Interviewer: The nanobody covers a mostly helical patch, with adjoining loops, on an ArsR family transcriptional regulator from Cutibacterium granulosum. Both chains are numbered sequentially.

The target is: MGKYEDQPDREAIRLVHVCRALGDPLRLEAAALLFEAGELRCGDLAKSLGVPLSTLSPHLKTLREAGVTSARKEGTTRWSSLRVDDLNARFPGLVTALVAERSDHS

The starting nanobody is: EVQLVESGGGLVQTGGSLRLSCTASGSLSSLWGVGWYRQVPGTQYELVAGIVSGGTINYEDSVKGRFTISRDNAKNTLYLQMNSLKPEDTGMYYCAGRKRGNLYLSWGQGTQVTVSS

Predicted structure:
Amino acid sequence: MGKYEDQPDREAIRLVHVCRALGDPLRLEAAALLFEAGELRCGDLAKSLGVPLSTLSPHLKTLREAGVTSARKEGTTRWSSLRVDDLNARFPGLVTALVAERSDHS
Amino acid sequence: EVQLVESGGGLVQTGGSLRLSCTASGSLSSLWGVGWYRQVPGTQYELVAGIVSGGTINYEDSVKGRFTISRDNAKNTLYLQMNSLKPEDTGMYYCAGRKRGNLYLSWGQGTQVTVSS
Repeated sequence: MGKYEDQPDREAIRLVHVCRALGDPLRLEAAALLFEAGELRCGDLAKSLGVPLSTLSPHLKTLREAGVTSARKEGTTRWSSLRVDDLNARFPGLVTALVAERSDHS
Repeated sequence: EVQLVESGGGLVQTGGSLRLSCTASGSLSSLWGVGWYRQVPGTQYELVAGIVSGGTINYEDSVKGRFTISRDNAKNTLYLQMNSLKPEDTGMYYCAGRKRGNLYLSWGQGTQVTVSS
């Protein structure tokens, strides 16, 4: 029951779980937006993604349980952030690849 | 940047219908997500309905079954068909969209929907 919700320790993050969690267009975009912003209220992230918060919440749980994101509660507000330092430590180059995906505009 | 222009708002009685339209100056299909948002005076914006990458459509729970979002790429137009309107649906409705990786939505200027009792 702390300020941060349950998430795997850095050393417990497994690549296969990260890849599975990022293997969804919504979750991949969520991760990219969190990298750009640093931290976002979950409601603001949902608005930017164009989905209801009720739709986004289970996706954020999937990302958090895989170790991709961290969530902290501040009063009634839940904040989400990308675990950049942990992912970089575990999988050098992963975060760079995640955010470097080109928007295909052709 | 994509410019978005809404139309179709107005005054309607409870139980009535309206159809909102949103035309874009750029390609709607190039956006990662595009949708309709609303604001009741004194509140924050909330998503009403959206179409995101891959064609997935999402609705806010209170409008499911009553509202239908659709897109006509040939006309570069996004639509919101609103049926069984309730006074709680009253608000300013905006068309908005974003490109992949861009935190900020591009917004239209909005169209007023007022549902009388």

What holds them together?

Designer: Nothing here has been made or assayed, so structures and binding effects alike are predictions. The nanobody's CDR3 lies against target E29, L33, A37, L40 and S48, while W32 in CDR1 rests on target L26, E29 and L49. Framework residues meet the target's K47 and its G50 to P52 loop.

Interviewer: Take the edit R98T in CDR3. The arginine lies against target E29, L33 and S48, forming a salt bridge with E29 and a hydrogen bond to the S48 backbone.

Designer: It is predicted to destabilize the complex, and no reliable pose emerges. Threonine probably lacks the reach and charge for those interactions. The parent sequence, our best so far, stays.

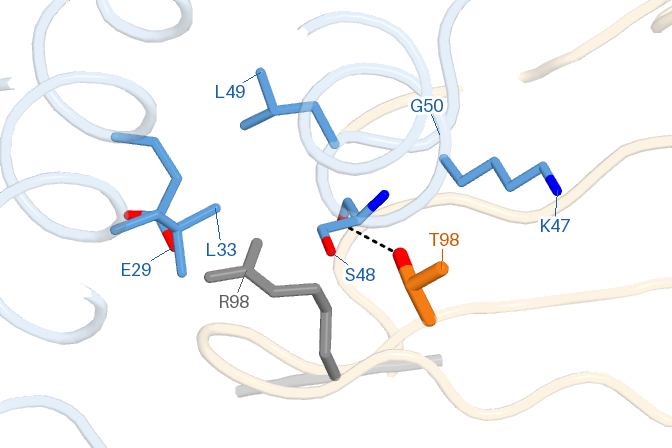
R98T near target E29, L33 and S48, with the old side chain gray, the new one orange and target residues blue. In every panel, a dashed line is a polar contact in that particular model; some don't hold up in repeat predictions, and the text doesn't count them.

Interviewer: What about G101S? This CDR3 glycine hydrogen-bonds to target E29 through its backbone.

Designer: Predicted stability is essentially unchanged. Serine keeps that bond, and its side chain seems to add little. We keep glycine.

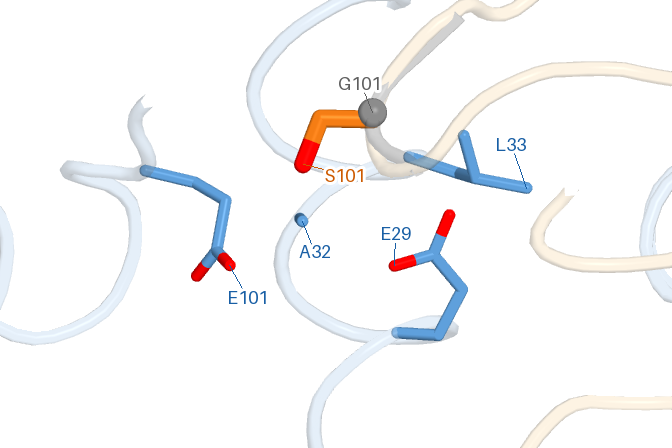
G101S beside target E29, A32 and L33.

Interviewer: In CDR1, G33 has no consistent contact with the target. What does G33N do?

Designer: It is predicted to stabilize the complex greatly. Asparagine hydrogen-bonds to the target's S48 backbone and rests on L49, apparently anchoring an unused position. This variant becomes the parent sequence.

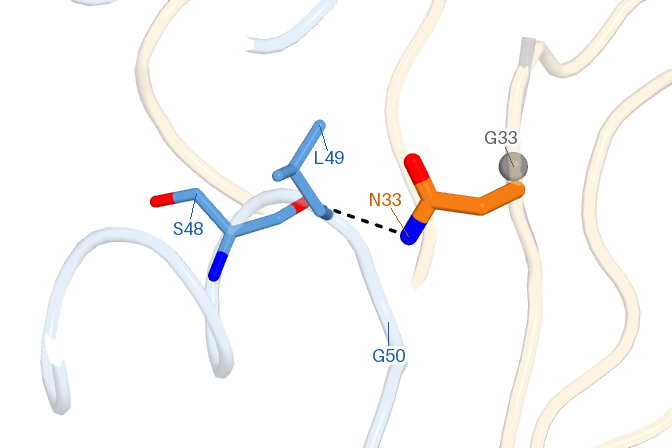
G33N with target S48, L49 and G50.

Interviewer: In that parent, G101 only grazes target E29 and R102. And G101P?

Designer: Strong destabilization is predicted, with no dependable pose. Unlike glycine or serine, proline lacks a backbone NH and restricts the loop's shape, either of which could matter. Glycine stays.

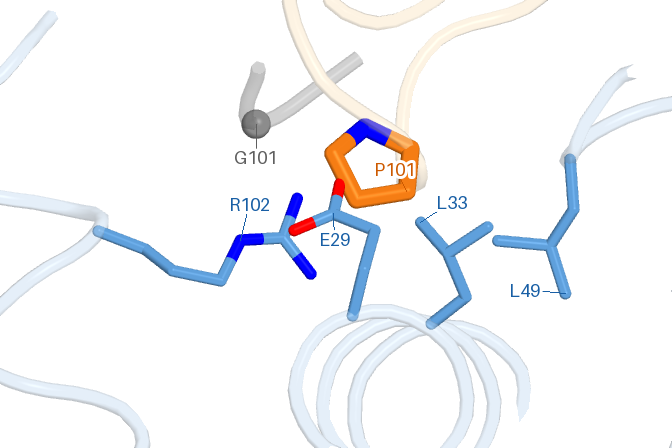
G101P laid onto the earlier design's pose, near target E29 and R102.

Interviewer: N33E replaces the asparagine that meets target S48 and L49.

Designer: That is expected to destabilize the complex severely, so N33 remains. The placement is uncertain, but glutamate is longer and cannot donate a side-chain hydrogen bond to a backbone carbonyl, which may explain it.

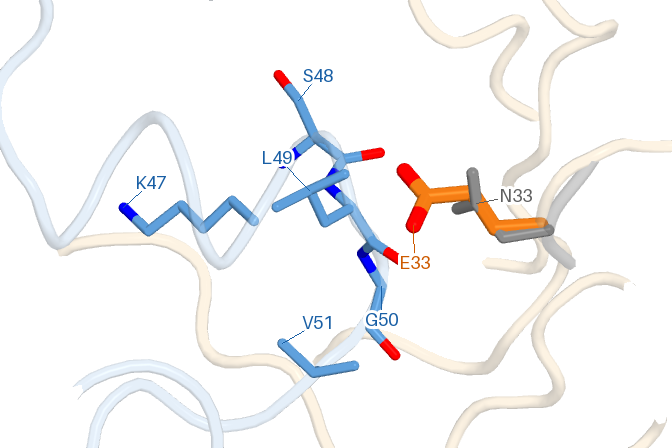
N33E laid onto the earlier design's pose, beside target S48, L49 and G50.

Interviewer: Suppose Y59P and R98G come together. Y59 in CDR2 brushes target P52, and R98 links target E29 and S48.

Designer: The pair is predicted to be highly destabilizing and is dropped. No credible pose results. Losing the arginine is a plausible cause, but proline could also distort CDR2.

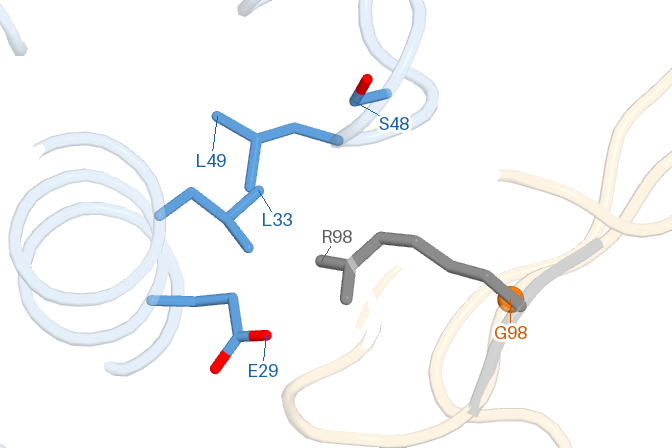
R98G laid onto the earlier design's pose, with target E29, L33 and S48.

Interviewer: How does N33S fare, again at the contact with target S48 and L49?

Designer: The prediction is a much less stable complex, without a trustworthy pose. Serine can donate a hydrogen bond but is probably too short here. Asparagine is retained.

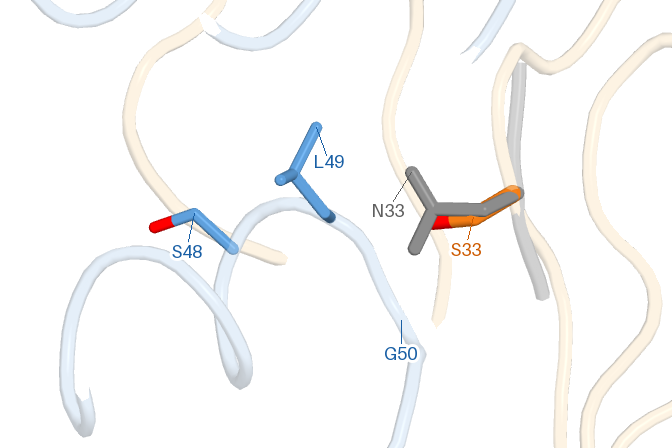
N33S facing target S48, L49 and G50.

Interviewer: R100 in CDR3 forms salt bridges with target E29 and E101 and leans on E101 and R102. What follows from R100D?

Designer: A large predicted destabilization, with the pose unresolved. Aspartate would put negative charge near the target's glutamates, so repulsion is likely. The parent sequence stands.

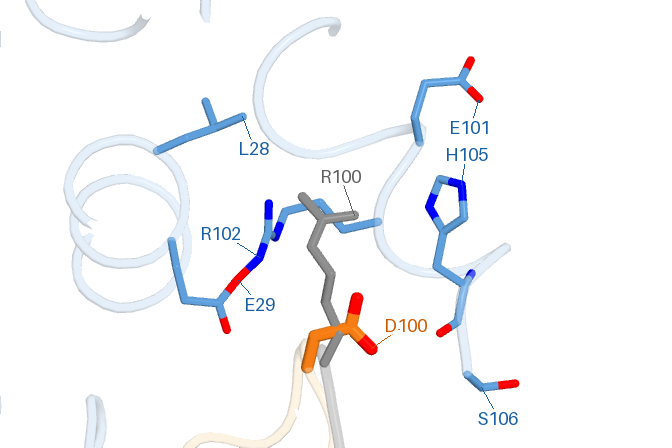
R100D near target E29, E101 and R102.

Interviewer: N58 in CDR2 sits against target P52. What about N58H?

Designer: This edit is predicted to stabilize the complex and joins the parent sequence. Histidine contacts both V51 and P52 on the target, and its flat ring may cover that nonpolar loop better.

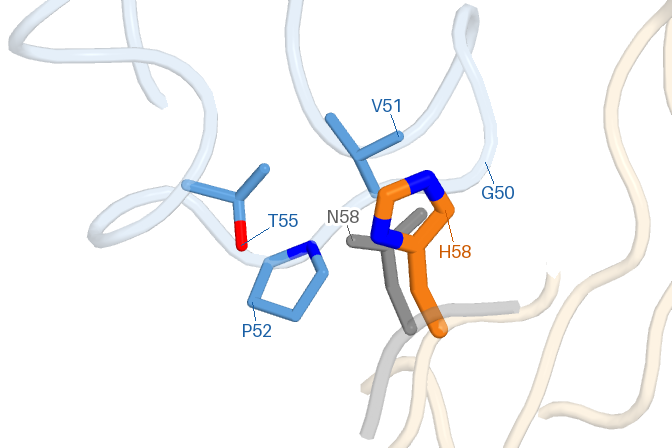
N58H beside target V51 and P52.

Interviewer: Consider G54P with R98E. G54 in CDR2 has no regular target contact, while R98 still pairs with target E29.

Designer: Together they are predicted to destabilize the complex heavily, and neither is kept. No pose is convincing. Glutamate would presumably repel target E29, though the proline may contribute too.

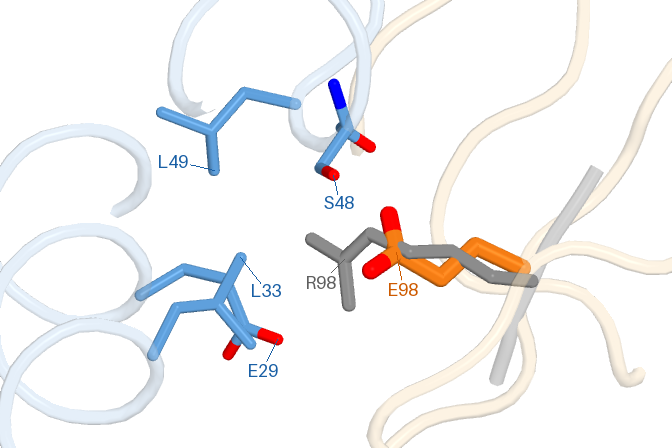
R98E laid onto the earlier design's pose, near target E29, L33 and S48.

Interviewer: Another variant combines S53Y and R100S. S53 in CDR2 makes no lasting contact; R100 now has a salt bridge to target E29 and touches target S103.

Designer: The complex is predicted to gain stability, and both edits enter the parent sequence. Tyrosine settles on target P25, serine hydrogen-bonds to target E29, and framework Q44 gains a hydrogen bond to target K47. The ring may add useful nonpolar surface while serine preserves a polar link, but their shares can't be separated.

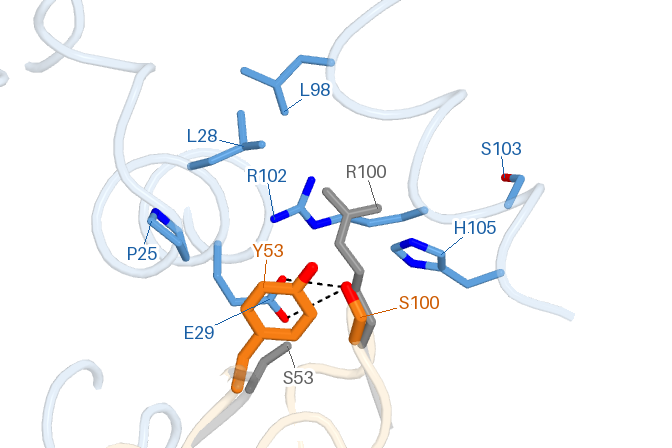
S53Y and R100S with target P25, E29 and R102.

Interviewer: What of L28I with L103I? The nanobody's L28, in CDR1, has no persistent contact. Its L103, in CDR3, lies on target A37 and L40 and bonds through its backbone to target S48.

Designer: They are predicted to destabilize the complex, so both leucines stay. I28 still makes no steady contact. I103 keeps the backbone bond and target A37 but trades L40 for E36. Branching close to the backbone may fit poorly, although an effect of I28 isn't excluded.

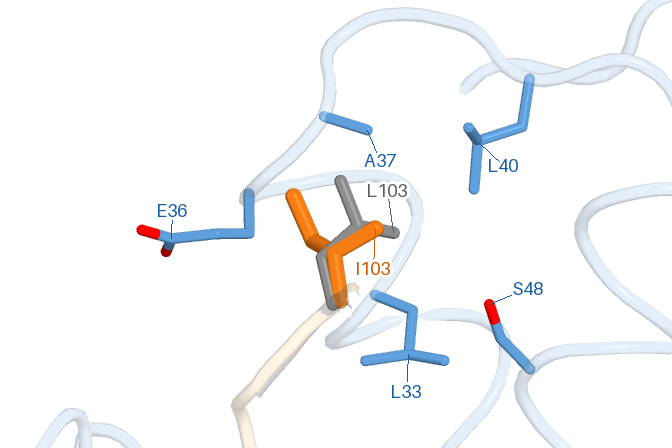
L103I among target E36, A37, L40 and S48.

Interviewer: And R98G alone, removing the side chain that meets target E29, L33 and S48?

Designer: By itself it is predicted to destabilize the complex sharply, leaving no reliable pose. That suggests the arginine is a central anchor, and it is retained.

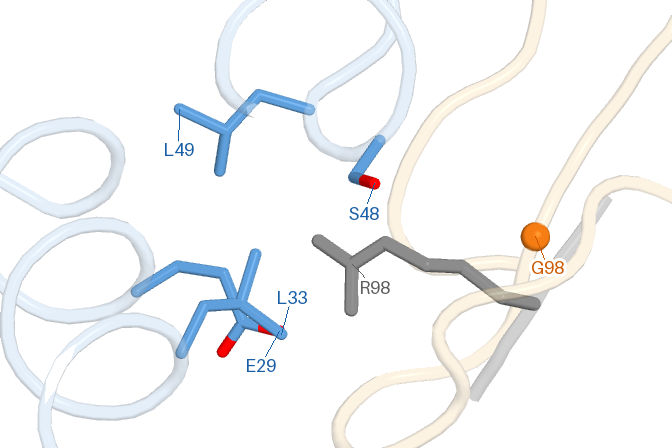
R98G with target E29, L33, S48 and L49.

Interviewer: Y53K exchanges the ring on target P25 for lysine.

Designer: The modelled complex loses stability. Lysine finds no steady partner, which suggests that tyrosine's contact with the proline is useful. Y53 stays.

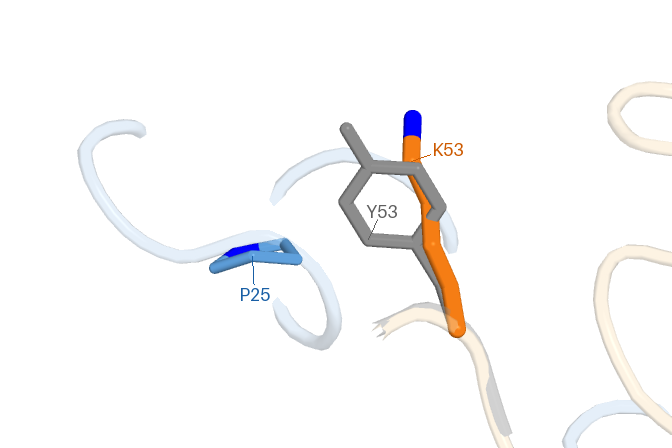
Y53K near target P25.

Interviewer: What happens with S100L, where serine hydrogen-bonds to target E29?

Designer: Destabilization is predicted, so serine remains. Leucine merely skims target E29, E101 and R102, and the nanobody's L103 shifts from target L40 to L33. This charged patch seems to prefer a side chain that can donate a hydrogen bond.

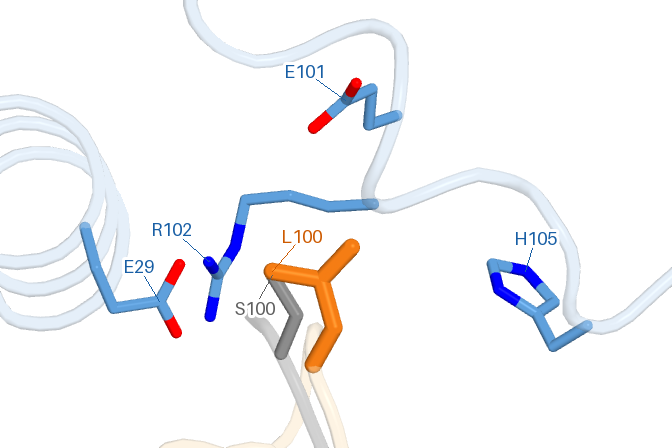
S100L near target E29, E101 and R102.

Interviewer: How about L103V with L105I? L103 contacts target A37, L40 and S48, and its CDR3 neighbor L105 rests on target S48.

Designer: This variant is predicted to destabilize the complex substantially and is set aside. V103 contacts only target E36, losing the backbone bond, and I105 hardly reaches target S48. Leucine's shape may matter at either position or both.

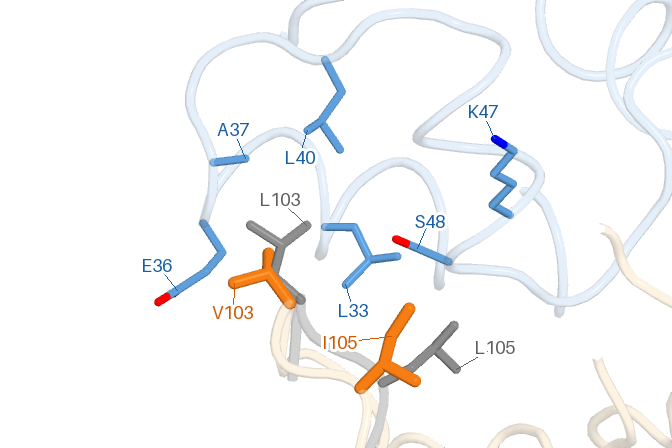
L103V and L105I with target E36, A37, L40 and S48.

Interviewer: Which design comes out best overall?

Designer: The one carrying G33N, S53Y, N58H and R100S. It is predicted to form a far more stable complex than the start, with moderate confidence in the interface.

Its sequence is: EVQLVESGGGLVQTGGSLRLSCTASGSLSSLWNVGWYRQVPGTQYELVAGIVYGGTIHYEDSVKGRFTISRDNAKNTLYLQMNSLKPEDTGMYYCAGRKSGNLYLSWGQGTQVTVSS

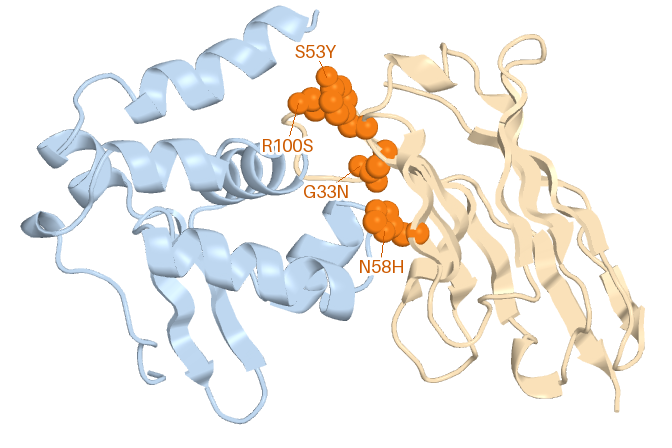
The final complex, with the target pale blue, the nanobody pale orange and side chains that differ from the start as orange spheres.

Interviewer: So what does this target want from a binder?

Designer: The predictions favor arginine at nanobody position 98, spanning target E29 and the S48 backbone, and asparagine at 33, meeting target S48 and L49. Rings at 53 and 58 suit the target's P25 and P52. Position 100 appears to prefer a hydrogen-bond donor toward target E29, and 101 accepts glycine or serine. Leucines at 103 and 105 are favored, though only varied in combinations. The nanobody's W32, Y37, Q44, Y45 and L47 also line the interface but were never varied.

The predictions argue against acidic side chains near target E29, shortening 98, glutamate or serine at 33, lysine at 53, leucine at 100 and proline at 101.